The surface considered here belongs to the N-terminal domain of a beta-ketoacyl synthase from Burkholderiaceae, an enzyme family that builds carbon chains in fatty acid and polyketide synthesis. The binder, a minibinder of 72 residues, covers an exposed edge strand, the greasy helix faces beside it, and a rim of loops and helices that carries charged groups. The complexes were modelled, and every effect on binding is a structure prediction model's own judgment of the interface, not a laboratory measurement; whether any of these designs binds in reality is unknown.

Target sequence: MTGETLAWARGYAIVDSCERRSMAYEQLDPEIGNGLRNADPTVWPVLDSVAALYRANRARLEPHRDHVGMIHYGSAYPKAIAQRVIADMSRNGRVSPAAFINANAGAALSICCTRFGFRGPTMNLTMPAASARTLVDVLAARWLGQGSARYLILVAADFEAAADIRVTGTLIRRLDLG

Starting binder: MKSLKEALKEFVRKQKKKGFPFALLDFEGDGYLVSVVVTEESVDSNLESLIEDFGFSEEEILSKIKENEELN

The two are predicted to dock like this:
């Protein structure tokens, strides 16, 4: 109930949504998943959810890809690599080249932007989805309100158990077109 | 004098010449990581959010651009 109230209060509408769970690489459409067998398993359900939203809404999104943005947030990201990068930055003030190449908490975000041609504003936040919600709402309101994004795909990805990921993808747009 | 916006645009263009359609930047928040995938289209909006919504200074952002240029 609160999600629809927030959308109204911030002047945006939910266009579409989908859910995904932990999945095996082989469950991805080969066209979408090509080359990603060795990606972190958190990437696969995020990519699948964004693919589902894009395919169902291609007519809306394709003409506006320069202004389609994406926010990926939640606890389901390549955590071991990201935690090492954060610890190294805190301890040494720098990141080694090897750690940076492998520090890819934003991997799902970057793969989606490449695969679907999204060139609007983006953000990845490595915190539980509930903790990120206020920041996500502020970002969405700013980007949609300013017109830097015509559409946003919000992807909340959390671990509900050690290997059990829940992904909720939500396509939103600005209400005022006129 | 080159502005932060111009520095980030130049970095994005350098990445594009290397075959990457965007620049990836990672920032450390309070116990979490903030990542942005920046294109020429999103430079202004992503910079504004990094400064206004997350409080990163222009110096911090410029430092991250330099770090990523050295790694890539």
């Amino acid at each position: 109930m609160t999600g629809e109230t927030l959308a109204w209060a911030r002047g945006y509408a939910i266009v579409d949504s989908c859910e995904r769970r932990s999945m095996a690489y082989e469950q991805l459409d080969p066209e979408i998943g090509n080359g990603l067998r060795n990606a972190d398993p958190t990437v696969w359900p995020v990519l699948d959810s964004v693919a589902a939203l894009y395919r169902a809404n291609r007519a809306r999104l394709e003409p506006h890809r320069d202004h389609v943005g994406m926010i990926h947030y939640g606890s389901a990201y390549p955590k071991a690599i990201a935690q090492r990068v954060i610890a190294d930055m805190s301890r040494n003030g720098r990141v080694s080249p090897a750690a940076f190449i492998n520090a890819n908490a934003g991997a799902a975000l970057s793969i989606c932007c490449t695969r679907f041609g999204f060139r609007g504003p983006t953000m990845n936040l490595t915190m539980p989805a509930a903790s990120a919600r206020t920041l996500v709402d502020v970002l969405a309101a700013r980007w949609l309100g300013q017109g830097s994004a015509r559409y946003l795909i919000l992807v909340a990805a959390d671990f509900e158990a050690a290997a059990d990921i829940r992904v909720t993808g939500t396509l939103i747009r600005r209400l005022d077109l006129g | 004098m080159k502005s932060l916006k111009e520095a980030l645009k130049e970095f994005v263009r350098k990445q594009k010449k290397k075959g990457f359609p965007f620049a990836l930047l990672d920032f450390e928040g309070d116990g979490y990581l903030v990542s942005v995938v920046v294109t020429e289209e999103s430079v202004d909006s992503n910079l504004e959010s990094l400064i206004e919504d997350f409080g990163f200074s222009e110096e911090e952002i410029l430092s991250k651009i330099k770090e990523n240029e050295e790694l890539n």

In the starting model, the binder's second strand ran along the target strand containing Thr122 to Leu125. The backbones of binder Leu33 and Ser35 hydrogen-bonded to those of target Thr126 and Asn124, while Val34 and Val36 rested on Met123. Binder helix 2 supplied Phe54, which sat among target Met123, Leu125, Leu135 and Leu139, and two acids, Glu48 and Asp53, which formed salt bridges with target Arg142. In a nearby loop, binder Glu41 paired with target Arg119. Each mutant below was compared with the incumbent, the best design up to that point, and replaced it only if it scored better.

The first mutant combined Tyr32Trp + Glu41Gln, and it was strongly disfavored by the calculation. In the incumbent, Tyr32 on strand 2 lay against target Met127, and Glu41 made its salt bridge with Arg119 despite having the like-charged Asp66 close by. The model settled on no reliable placement for the mutant, so its new contacts cannot be read. Glutamine has no charge to offer Arg119, which may have contributed, but the two replacements were not separated. The incumbent stayed.

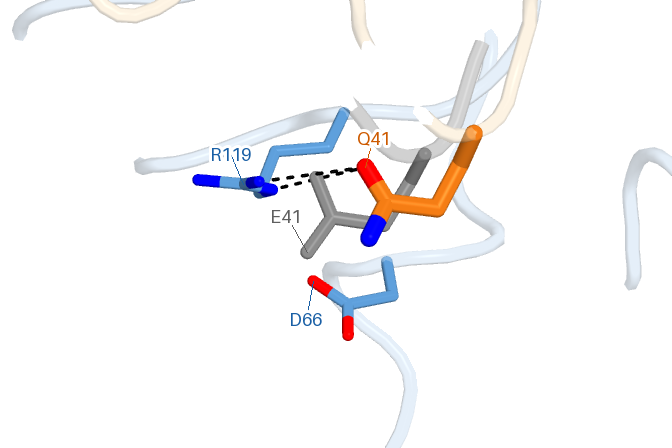
Glu41Gln near target Asp66 and Arg119, with the old side chain in gray, the new one in orange and the target's residues in blue. The close-ups each come from a single predicted structure, whose polar contacts are dashed; the text follows the consensus of the predictions, so the two can differ.

Next came Ser35Asn + Leu71Gln, which was computed to be neither favorable nor unfavorable. Asn35, on strand 2, kept the backbone pairing with target Asn124 and added a hydrogen bond to that residue as well as contact with Gly106. Gln71, on helix 3, lost the contact that Leu71 had made with target Phe100. A gain at one site may have offset a loss at the other, though the pair cannot show this. The incumbent stayed.

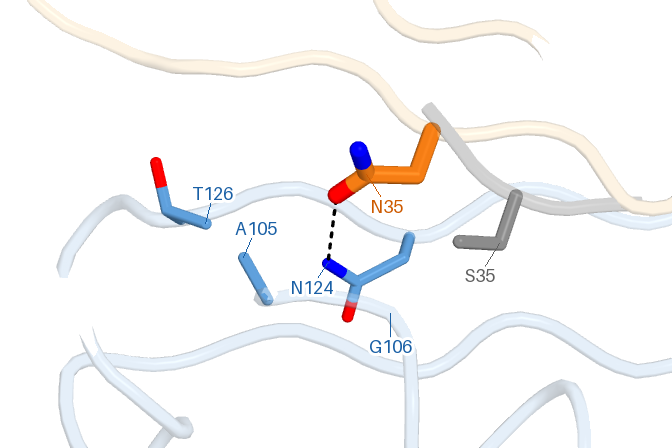
Ser35Asn beside target Ala105, Gly106, Asn124 and Thr126.

The replacement Glu52Val, on helix 2, left the score essentially level. Both the glutamate and the valine only grazed target Arg142, so the side chain probably had little influence from this position, charged or not. The incumbent was kept.

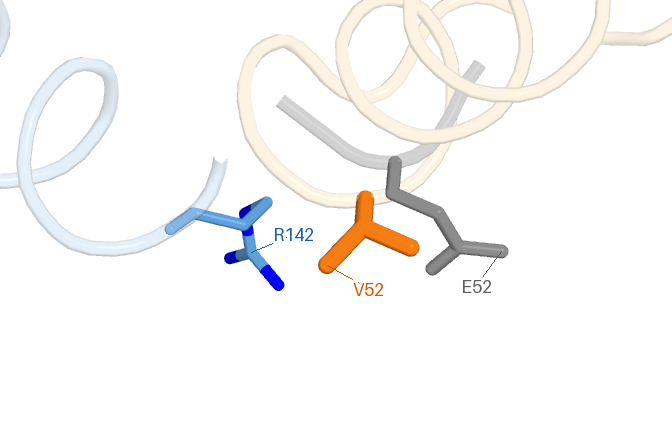
Glu52Val and target Arg142.

Glu48Arg, one turn back along the same helix, was inferior by the score, and by a wide margin. Glu48 had formed a salt bridge with target Arg142 and a hydrogen bond with Gln146. Arg48 kept only a slight touch on Gln146, and the neighboring binder residue Asn46 lost its contact with Pro121. The likely reason is charge: an arginine facing Arg142 replaces attraction with repulsion. The mutant was dropped.

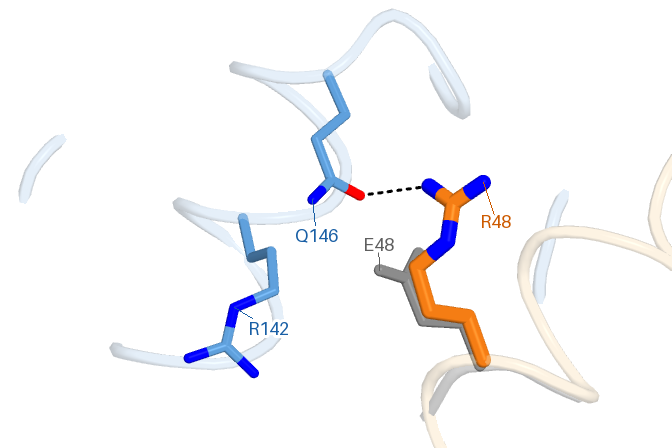
Glu48Arg with target Arg142 and Gln146.

Pro21Asn altered a binder loop, and the calculation was indifferent to it. Pro21 had brushed target Thr114 and Arg119; Asn21 brushed Arg119 alone. With so little contact before or after, there was probably little to gain or lose. The incumbent stayed in place.

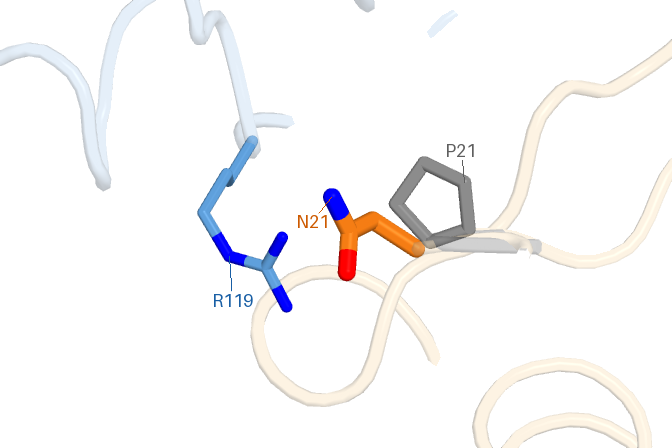
Pro21Asn near target Arg119, with the old binder laid onto the new pose.

Leu71Ile returned to helix 3, this time alone, and it too scored about level with the incumbent. Leu71 had rested on target Phe100, whereas Ile71 made only light contact with Val95. The two side chains are equally greasy and similar in size, which fits a small effect. The incumbent was retained.

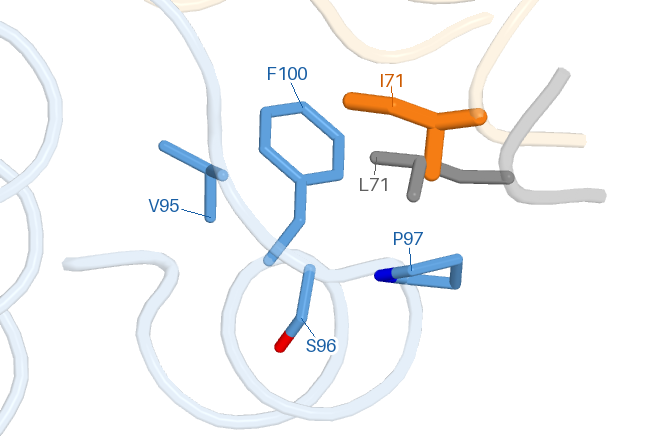
Leu71Ile among target Val95, Ser96, Pro97 and Phe100.

Ser45Gln, on helix 2, was strongly disfavored by the calculation. Ser45 had sat against target Pro121. Gln45 still touched Pro121 and reached Ser148 too, and binder Phe20 gained contacts with Pro97 and Ile101. Elsewhere, however, Glu41 lost its contact with Asp66, Ser42 its contact with Gly120, and Asn46 its contact with Pro121. A plausible reading is that the longer side chain was too bulky here and disturbed its neighbors. The incumbent stayed.

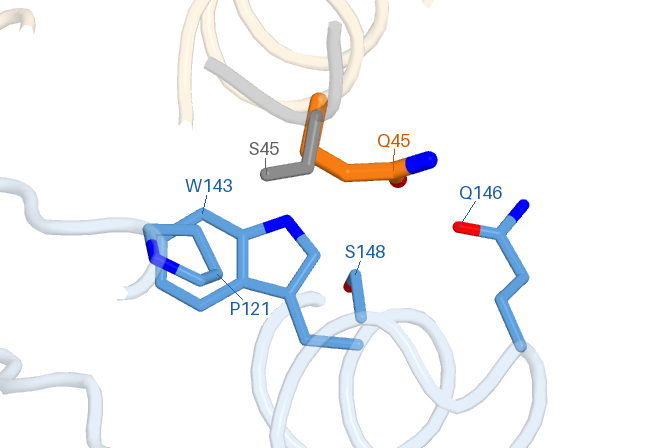
Ser45Gln with target Pro121, Trp143, Gln146 and Ser148.

Phe22Met, in the loop before strand 1, made no real difference to the score. Phe22 had packed against target Ser110; Met22 shifted to Cys113 and Thr114. One large hydrophobic side chain took the place of another, so a near tie is unsurprising. The incumbent was unchanged.

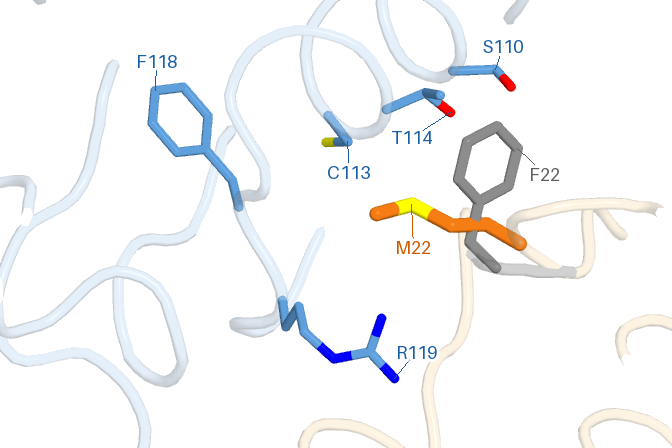
Phe22Met near target Ser110, Cys113, Thr114, Phe118 and Arg119.

The double mutant Glu41Arg + Ser42Asp was computed to be highly unfavorable. Glu41 had held its salt bridge with target Arg119, and Ser42 had lain against Gly120 and Pro121. No dependable pose emerged for the mutant, so the fate of these contacts is unknown. Arg41 would place like charge near Arg119, a probable handicap, but the share due to Asp42 cannot be told apart. The incumbent remained.

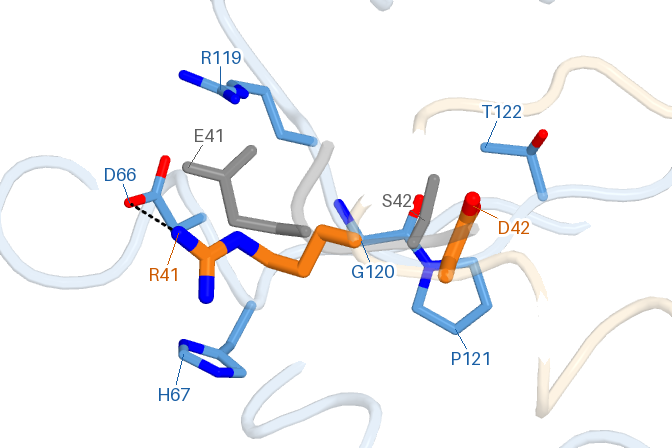
Glu41Arg + Ser42Asp around target Asp66, His67, Arg119, Gly120, Pro121 and Thr122.

At helix 2 again, Ser45Ala was favored by the calculation, by a clear margin. Ala45 kept the contact with target Pro121 that Ser45 had made, and the backbone of binder Pro21 gained a hydrogen bond to Arg119. Swapping a small polar group for a small nonpolar one beside a proline probably suits this spot. The mutant became the new incumbent, so Ala45 was carried forward.

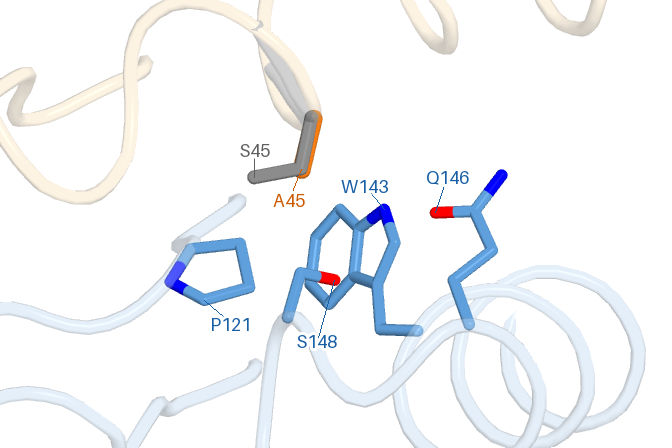
Ser45Ala with target Pro121, Trp143, Gln146 and Ser148.

Leu24Ala + Ala45Lys was tried on this new background and proved far inferior by the score. Leu24, on strand 1, had packed against target Asn104, and Ala45 against Pro121. Once more the model gave no trustworthy pose. Leu24Ala removed greasy bulk while Ala45Lys added length and charge, and either could have done the harm. The incumbent kept Leu24 and Ala45.

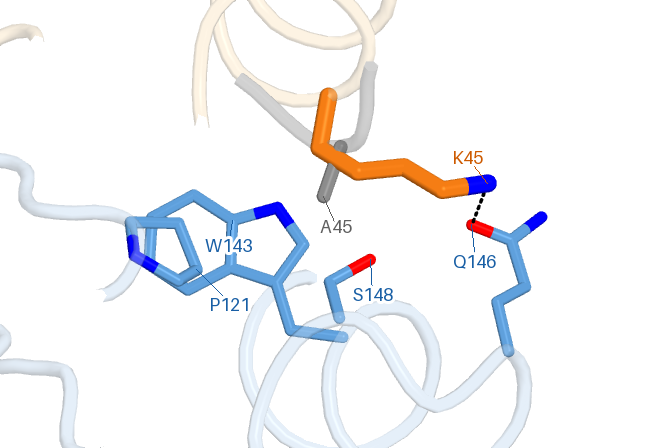
Ala45Lys with target Pro121, Trp143, Gln146 and Ser148.

Asp26Gly, also on strand 1, was superior by the score, again clearly. Asp26 had hydrogen-bonded to target Asn104, and Gly26 merely skimmed Asn102. The replacement therefore gave up a polar contact and yet ranked higher, and the contacts do not explain why. Gly26 joined Ala45 in the incumbent.

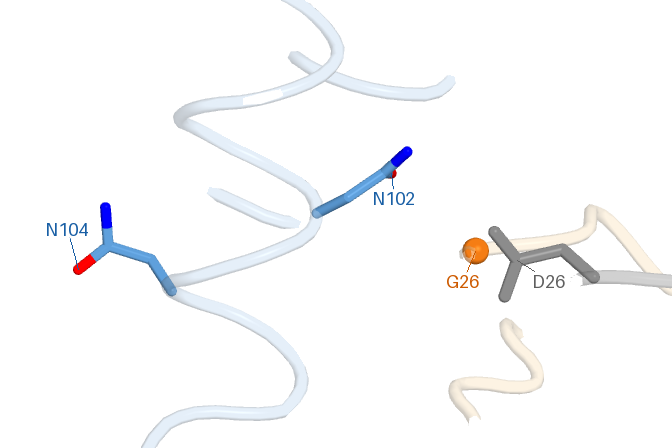
Asp26Gly near target Asn102 and Asn104.

Phe22Met was then repeated in the improved background, where it again came out even. Phe22 now packed on target Thr114, and Met22 touched both Cys113 and Thr114. Ser35 gained a hydrogen bond to the backbone of Asn102, while Val37 lost Cys113 and Glu48 lost its salt bridge with Arg142. These shifts left the score where it was, and Phe22 was retained.

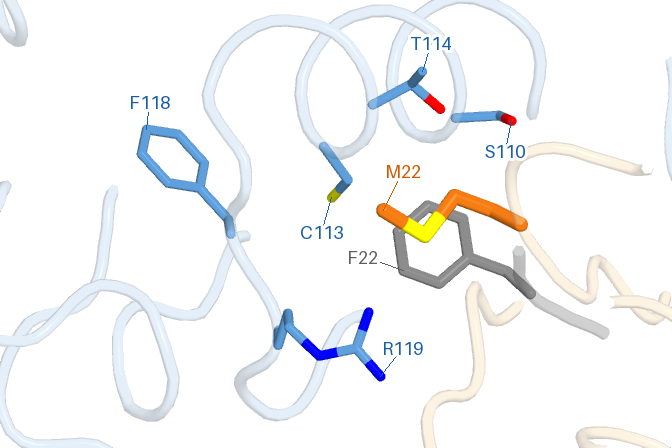
Phe22Met in the later background, near target Ser110, Cys113, Thr114, Phe118 and Arg119.

Glu28Leu + Gly29Phe changed two neighbors on strand 1, and the pair was computed to be favorable, by a clear margin. Glu28 had barely met target Ile86 and Met89, and Gly29 had no steady contact. Leu28 packed on Ile86, Met89 and Ser90, and Phe29 on Leu135. Tyr32 also gained Thr126 and Pro128, and Leu33 gained Val85, although Val34, Ser35 and Val37 each lost a contact. Greasy side chains probably suit this greasy surface better than an acid and a bare glycine, but the pair was never split. Both replacements entered the incumbent.

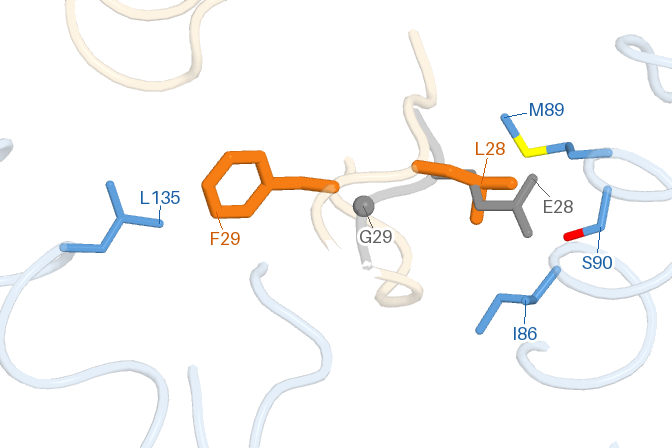
Glu28Leu + Gly29Phe with target Ile86, Met89, Ser90 and Leu135.

Glu67Gln, on helix 3, was scored on a par with the incumbent. Glu67 had packed on target Arg94 and hydrogen-bonded to the backbone of Val95. Gln67 kept the packing but not the hydrogen bond, and Ser35 regained its packing on Asn124. Neither the lost charge nor the lost bond carried visible weight, and Glu67 stayed.

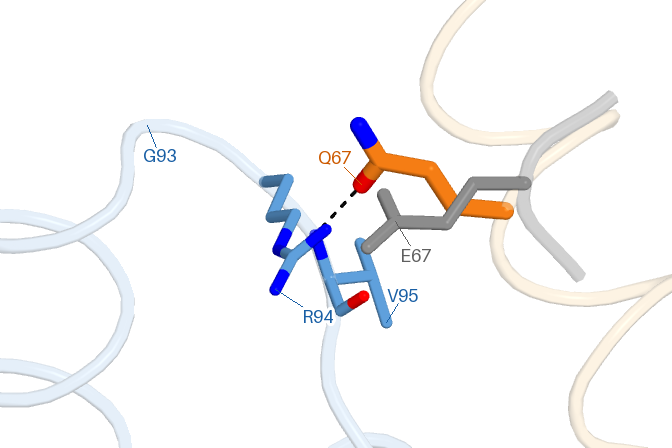
Glu67Gln beside target Gly93, Arg94 and Val95.

The overall best was therefore the incumbent carrying Asp26Gly, Glu28Leu, Gly29Phe and Ser45Ala, which was superior to the starting design by a large margin in the calculation.

Final binder: MKSLKEALKEFVRKQKKKGFPFALLGFLFDGYLVSVVVTEESVDANLESLIEDFGFSEEEILSKIKENEELN

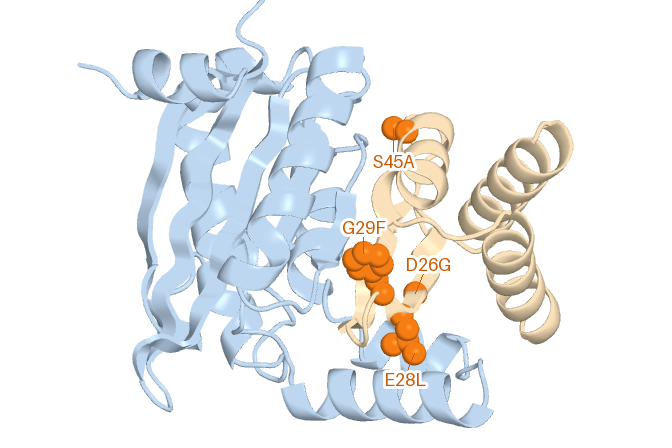
The whole final complex, with the target in pale blue, the binder in pale orange, and the side chains that differ from the start as orange spheres.

What the predictions favor on this target is a paired strand flanked by greasy contacts and a few well-placed acids. Strand 2 of the binder runs along target residues Thr122 to Thr126, held by backbone hydrogen bonds from Leu33, Ser35 and Val37, with Val34 and Val36 covering Leu125 and Met123. Strand 1 does well with hydrophobic side chains at positions 28 and 29, facing Ile86, Met89 and Leu135, though which of the two matters more is unresolved. On helix 2, Phe54 fills the hollow between Met123, Leu125, Leu135 and Leu139.

Charge matters most clearly at position 48, where an acid suits target Arg142 and an arginine does not. An acid at position 41 probably serves Arg119 in the same way, but both mutants that altered it also carried a second replacement. Position 45, against Pro121, calls for something small, and best of all alanine: glutamine alone was strongly disfavored, and lysine failed in company with Leu24Ala. Glycine is preferred to aspartate at position 26, for reasons the contacts leave open.

Other positions are more forgiving. Phenylalanine and methionine serve equally at 22, and the replacements tried at 21, 52, 67 and 71 made little difference, though glutamine at 71 was tested only together with Ser35Asn. The things to avoid are a positive charge facing Arg142 and a long side chain crowded against Pro121. A new contact is not proof of a better design, nor is a lost hydrogen bond proof of a worse one.